# A nanobody against a bacterial four-helix bundle protein

The starting design is a nanobody (VHH) that lies against the helices of a bacterial four-helix bundle protein, using its framework as well as its three CDR loops. All structures and outcomes here are computed, and none has been confirmed by experiment.

Target: MKSYRDLEIYTLSYDLAVKVHKISLKLPKYELYEEGSQIRRSSKGITSCIVEGYGRKKYKADFTKFIIYAHASCDETILHLNFLKDTHDFIAKEIEVLFDDYNKLGSKINKFLQYIETEWN

Starting nanobody: QLQLVESGGGLVQAGGSLRLSCTASGSTSVMGWFRQGPGKEREFVAYIIIIVDETYYADSVKGRFTISRDNAKNTLYLQMNSLKSEDTAVYYCAALPGDIKNSLVWGKGTRVTVSS

This is the structural model for those sequences.
């Protein structure tokens, strides 16, 4: 039986959320509970939405809805990456290497949504 | 290139209301409002994630401010009610382009002054 752990978008989103978590811990203490908290929530939210959608996969509409929310959380994470890049010079270069990865993740989530539309009945 | 044009700032009495507008010239994935008060760092106020039409607010404005969007006009709004002196700031519209998300696009800002 297949698991959500077999999904490329699960593995990629999880690995990126771990990187974001570690980077966020380098922020000044006031940011740990401001932007740091927001980006940890949004990045981990991608993974949790994928898992939640997979758990409801027998209902195509519910499956699709949660994967759309995963894409939304990806966009939200990119918002926070940009804000942190623009406000904290010391961490900007570490953040810049994540943009390509998160844009690729967003594209893969979109491809997965197209897959659900064509293959799920 | 995505451009953002803000309007609606001004002088208002404490307890009053203002509505800010921000028109985008192209597609966006996230739009939001940020503000910078005198001598303070820029902070987020509210944003909307376009694909799901979901809104998020800073705790300091929750219940008083409402973000909304008119898709036909490609325009973002911020309805600000029950304004306080601490809401005095330059308010910036910001957006991520729909296709390339490596840099936020910022508006030039609109000034809001809340007098006591």
């Amino acid at each position: 039986m297949k698991s959500y752990r077999d999904l490329e978008i699960y593995t990629l989103s999880y690995d990126l959320a771990v990187k974001v978590h570690k980077i966020s811990l380098k922020l000044p203490k006031y940011e740990l509970y401001e932007e740091g908290s927001q980006i940890r929530r949004s990045s981990k939210g991608i993974t949790s939405c994928i898992v939640e959608g997979y758990g409801r996969k027998k209902y195509k509409a519910d499956f699709t809805k949660f994967i759309i929310y995963a894409h939304a959380s990806c966009d939200e994470t990119i918002l926070h990456l940009n804000f942190l890049k623009d406000t904290h010079d010391f961490i900007a270069k570490e953040i810049e290497v994540l943009f390509d990865d998160y844009n690729k993740l967003g594209s893969k989530i979109n491809k997965f949504l197209q897959y659900i539309e064509t293959e799920w009945n | 290139q995505l451009q953002l044009v803000e309007s609606g700032g001004g002088l208002v009495q404490a307890g009053g209301s203002l509505r800010l507008s921000c028109t985008a010239s192209g597609s966006t994935s996230v739009m939001g409002w940020f503000r910078q008060g005198p001598g303070k760092e820029r902070e987020f106020v509210a944003y909307i994630i376009i694909i799901v039409d979901e809104t998020y607010y800073a705790d300091s404005v929750k219940g008083r401010f409402t973000i909304s969007r008119d898709n036909a006009k490609n325009t973002l709004y911020l309805q600000m009610n029950s304004l306080k002196s601490e809401d005095t700031a330059v308010y910036y519209c910001a957006a991520l382009p729909g296709d390339i998300k490596n840099s936020l696009v910022w508006g030039k800002g609109t000034r809001v002054t809340v007098s006591s």

Numbering is sequential along each chain and follows no antibody scheme. Binder I49, I51 and V52 in CDR2 cover the patch around target A72, while the flanking Y47 and Y56 meet target E76. Binder V30 in CDR1 and L96 and L104 in CDR3 surround target L79. Binder K101 forms a salt bridge with target D75, and framework F34 and W106 rest on target F83.

## CDR2, its flanks and CDR3

The first design, I51N+S103H, is predicted to be neutral. Binder I51 lies against target I68, H71 and A72, whereas asparagine only grazes the last two. Position 103 hydrogen bonds to target N82 through the backbone, which histidine preserves. Binder R42 also gains contact with target F83, but the starting design remains the current lead.

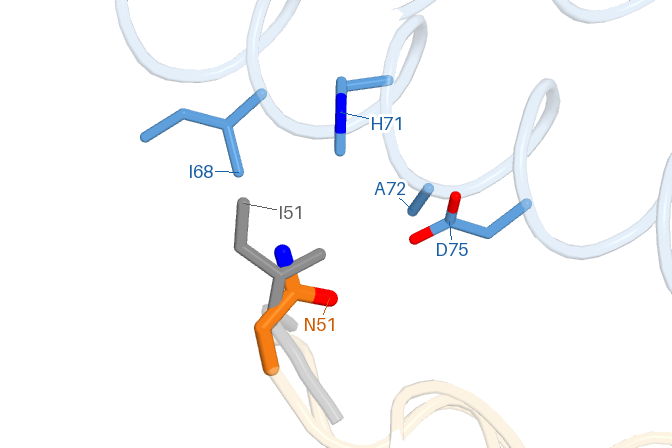
I51N, with the old side chain in gray, the new one in orange, and target I68, H71, A72 and D75 in blue. Here and below, any dashes link polar atoms that lie close in one sampled model; the discussion ignores those that don't recur across predictions.

With N102S in CDR3, predicted affinity is lower. Binder N102 hydrogen bonds to target N103, and serine may be too short to reach that helix. This is an inference, since the variant cannot be placed reliably.

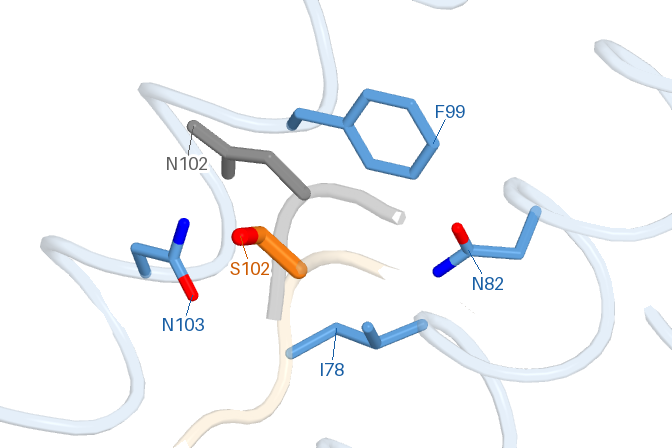
N102S beside target I78, N82, F99 and N103.

Y47K+Y56N is predicted to bind more tightly and becomes the current lead. Binder Y47 hydrogen bonds to target E76 and H80 and touches L79. Lysine gives up target L79 but keeps the H80 bond, adds one to Q38 and forms a salt bridge with E76. That charge pairing plausibly outweighs repulsion from nearby target R41. Meanwhile, binder position 56 trades packing on target E76 for a hydrogen bond to R41, and binder R42 and F44 settle against target F83 and H80. The gain belongs to the two swaps together.

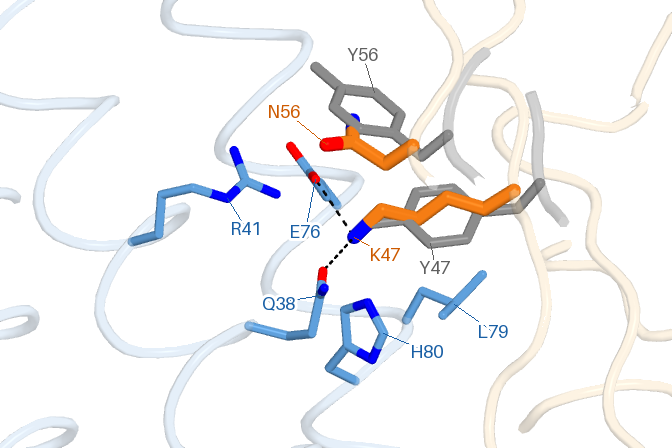
Y47K+Y56N among target Q38, R41, E76, L79 and H80.

The modelled interface deteriorates sharply with I49H+N56Y+L104Y. In the current lead, binder I49 rests on target A72 and E76, binder N56 bonds to target R41, and binder L104 contacts target L79, N82 and F83. The new rings may crowd these sites, but no dependable pose emerges to show which is responsible.

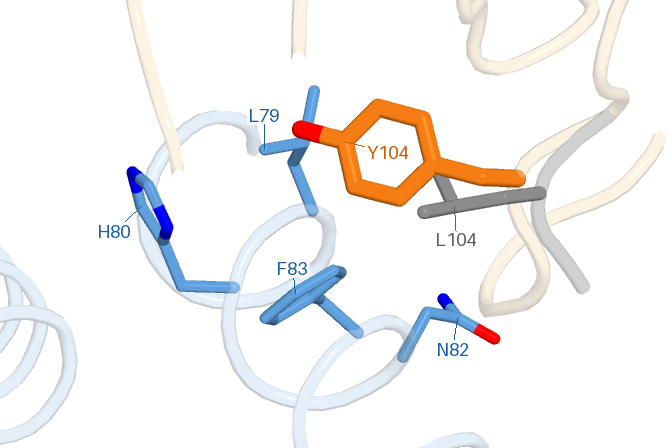
L104Y laid onto the earlier design's pose, with target L79, H80, N82 and F83.

L104N is expected to enhance affinity, and it joins the current lead. Asparagine loses leucine's contact with target F83 but still packs against L79 and N82, and it hydrogen bonds to both N82 and the L79 backbone. An amide of roughly leucine's size seems to exploit polar partners that a hydrocarbon side chain cannot. Binder S29 also gains a hydrogen bond to target D75, and binder L96 now packs there.

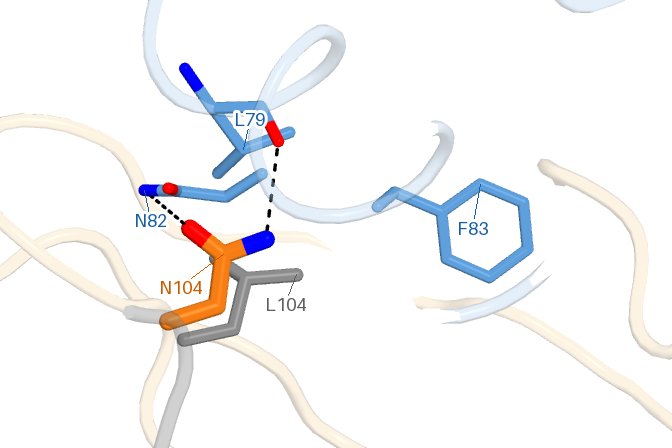
L104N against target L79, N82 and F83.

Next door, S103R leaves predicted affinity about the same and is not kept. Serine only brushes target N82 and F99, and arginine only N82, so the added charge appears to find no partner.

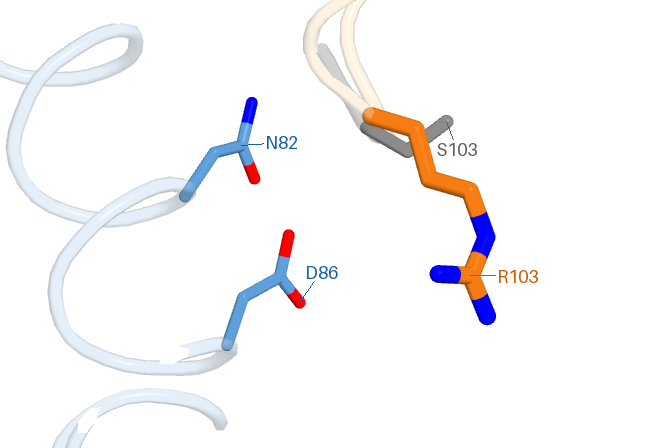
S103R near target N82 and D86.

N102T+N104L is predicted to bind much more weakly. Threonine keeps the contact that binder N102 now makes with target F99. Leucine recovers target F83 and a backbone hydrogen bond to N82, but the amide's bonds disappear, as does the one from binder S29 to target D75. This fits the earlier preference for asparagine at 104, though threonine may add to the loss.

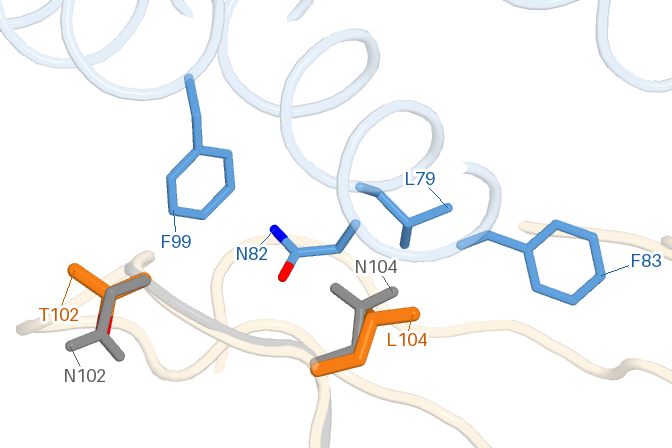
N102T+N104L with target L79, N82, F83 and F99.

The S103K swap is predicted to be neutral, so the current lead stands. Like arginine, lysine hardly reaches target N82. In both designs binder K101 gains a backbone hydrogen bond to that residue, without evident benefit.

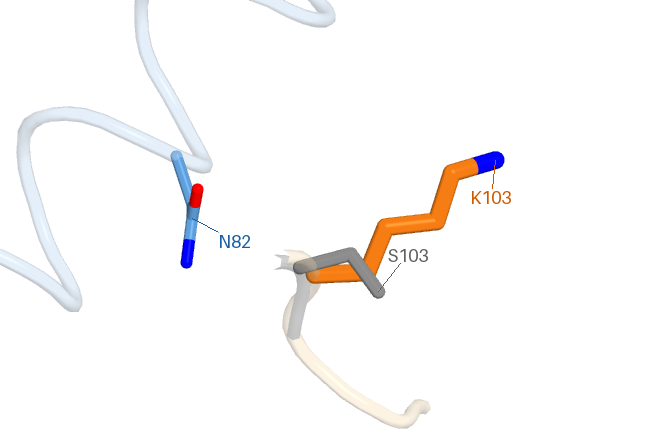
S103K beside target N82.

V52W+N102E is expected to reduce affinity greatly, and its placement is uncertain. Binder V52 fits against target Y69 and A72, where tryptophan may be too bulky. Glutamate puts a charge where binder N102 touches the hydrophobic target F99. Either swap could account for the loss.

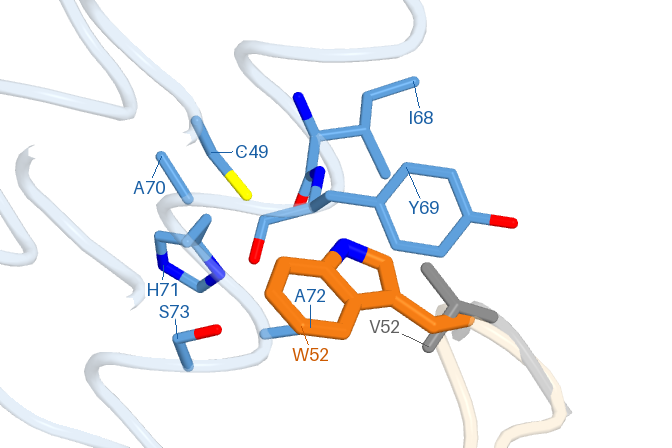
V52W laid onto the earlier design's pose, with target residues including I68, Y69, A72 and S73.

## The target helix from E76 to F83

The reversion K47Y is predicted to be strongly deleterious. Tyrosine hydrogen bonds to target R41, E76 and H80, but it cannot replace the salt bridge to E76, and the Q38 bond goes too. Binder S29, F44 and L96 also lose contacts with target D75, H80 and L79, respectively. Because binder N56 stays in place, this design isolates the value of K47 and suggests that its charge matters more than a well-connected ring.

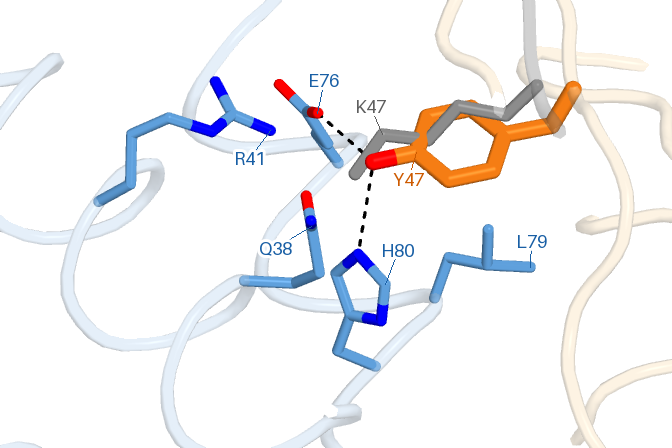
K47Y among target Q38, R41, E76, L79 and H80.

Predicted affinity is far lower with N104Q. Binder N104 bonds to target N82 and the L79 backbone, and glutamine offers the same amide one methylene farther out. The variant has no trustworthy pose, but a reasonable reading is that those bonds depend on the shorter reach.

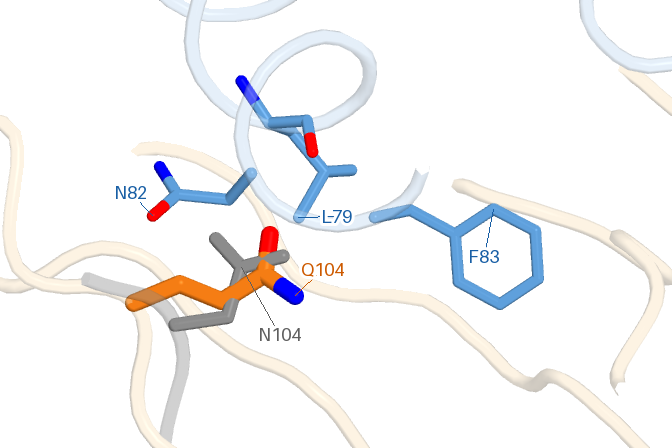
N104Q with target L79, N82 and F83.

## The middle of CDR3

G98K+N102Y+S103R is predicted to bind about as tightly as the current lead and is set aside. Binder position 98 makes no lasting contact as glycine or lysine, and position 103 still only skims target N82. Tyrosine keeps asparagine's contact with target F99 and adds a backbone hydrogen bond to K85.

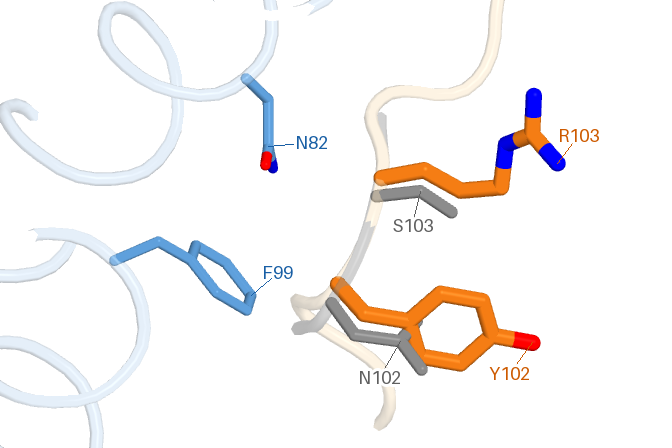
N102Y+S103R beside target N82 and F99.

With G98K+I100N+N102Y, the modelled interface improves, and all three swaps enter the current lead. Binder Y102 now spreads across target F99, D100 and N103 and hydrogen bonds to D100, where asparagine touches only F99. Binder I51 and K101 gain packing on target A72 and I78, while binder S29 loses its bond to target D75.

Binder positions 98 and 100 make no stable target contact before or after. Still, tyrosine cannot take sole credit, because the preceding design also has it. I100N may change how the loop presents the ring, or keeping S103 may matter; the contacts do not settle this.

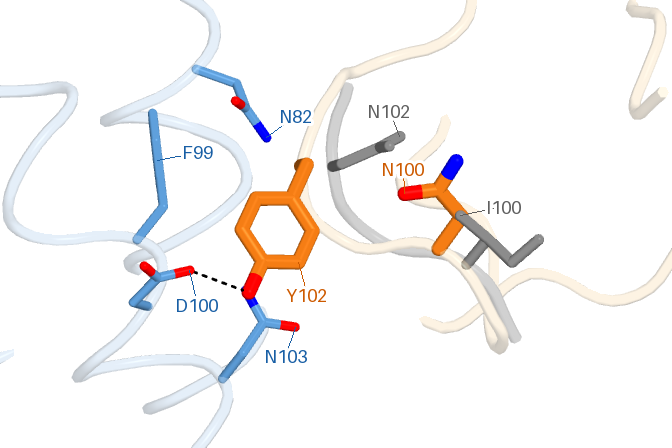
I100N+N102Y with target N82, F99, D100 and N103.

## Around target A72, D75 and F99

I49W is predicted to bind far more weakly. Binder I49 sits against target A72 and E76, and the tryptophan variant finds no convincing placement. Alanine lets a partner approach a helix closely, so there is probably little room for an indole.

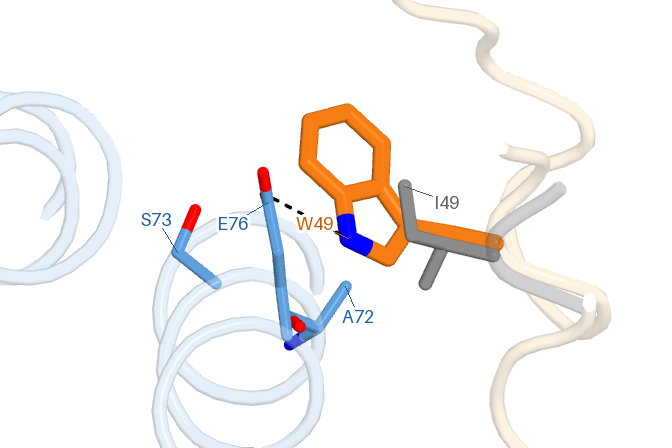
I49W against target A72, S73 and E76.

For V30K+K101N+Y102F, predicted affinity is much lower, and the pose is unresolved. Each swap threatens something. Lysine brings length and charge to binder V30's contact with target D75 and L79, asparagine cannot form binder K101's salt bridge to target D75, and phenylalanine lacks a hydroxyl to offer target D100. Their effects cannot be separated.

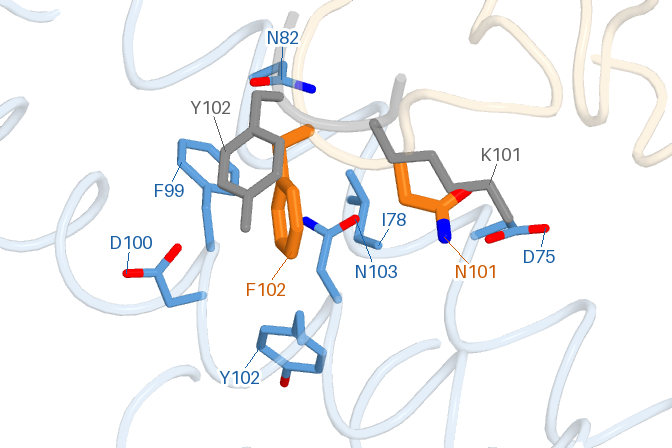
Binder K101N+Y102F laid onto the earlier design's pose, with target residues including D75, I78, F99 and D100.

Y102L is expected to reduce affinity. Leucine makes a backbone hydrogen bond to target K85 but loses tyrosine's packing on F99, D100 and N103 and its bond to D100. Farther away, binder F34, I51 and E54 lose contacts too. This single swap supports a contribution from tyrosine, perhaps through its broad ring and polar tip together.

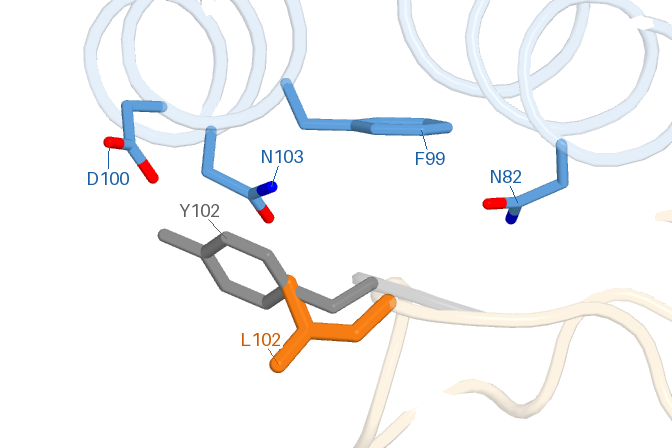
Y102L near target N82, F99, D100 and N103.

The modelled interface deteriorates severely with K47G+K101E. These binder lysines pair with target E76 and D75, respectively. Glycine removes one partner, and glutamate would set a negative charge against target D75. Lost charge complementarity is the likely cause, although there is no reliable pose to confirm it.

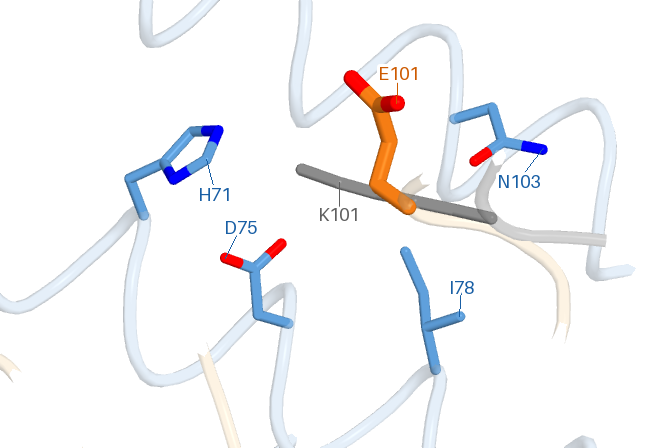
K101E with target H71, D75, I78 and N103.

L96W+S103N is predicted to be highly deleterious, and the complex cannot be modelled with confidence. Binder L96 nestles against target D75 and I78, while binder S103 scarcely meets target N82. Since position 103 tolerates other swaps, crowding by tryptophan is the likelier explanation, though it is not tested alone.

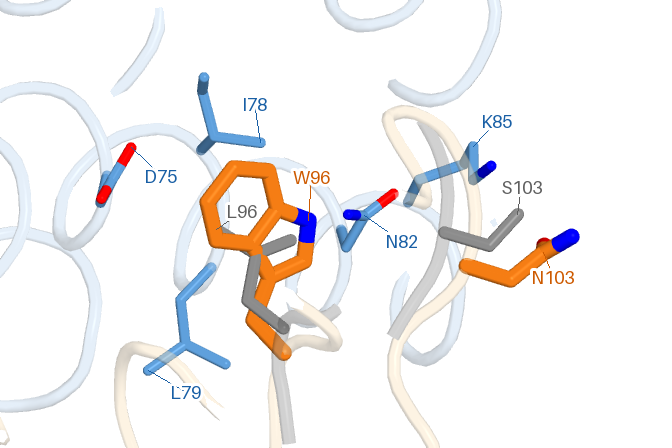
L96W+S103N among target D75, I78, L79, N82 and K85.

## The whole interface

The best design carries Y47K+Y56N+G98K+I100N+N102Y+L104N. It is predicted to bind much more tightly than the starting design, with a confidently modelled interface.

Final nanobody: QLQLVESGGGLVQAGGSLRLSCTASGSTSVMGWFRQGPGKEREFVAKIIIIVDETNYADSVKGRFTISRDNAKNTLYLQMNSLKSEDTAVYYCAALPKDNKYSNVWGKGTRVTVSS

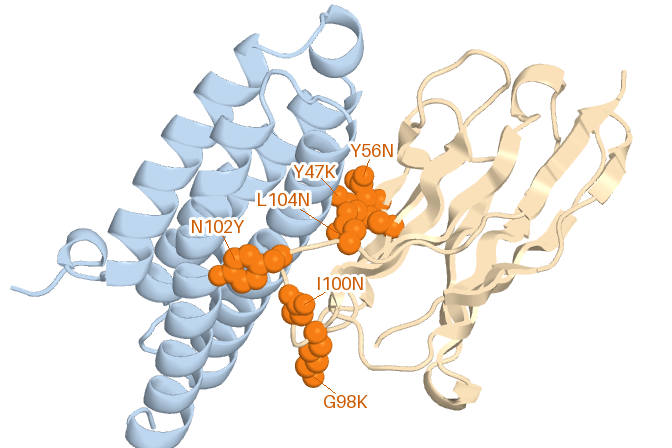
The final complex, with the target in pale blue, the binder in pale orange and the side chains that differ from the start as orange spheres.

The predictions favor positive charges facing the target's acidic pair, with binder K47 at target E76 and binder K101 at target D75. The evidence is firmest for K47, which is tested alone. They also favor a short amide at binder 104 to reach the target L79 backbone, and a tyrosine at binder 102 to cover target F99, D100 and N103, at least in a loop that also carries K98 and N100.

Around these anchors, the favored design keeps modest aliphatic side chains at binder 30, 49, 51, 52 and 96 along the target helix from I68 to L79, with binder F34 and W106 on target F83. Binder position 103 tolerates lysine or arginine but gains nothing from them.

The predictions argue against removing the anchoring lysines, lengthening the amide at 104, and putting serine or leucine at 102. They also disfavor tryptophan at 49, and possibly at 52 and 96, where it appears only alongside other swaps.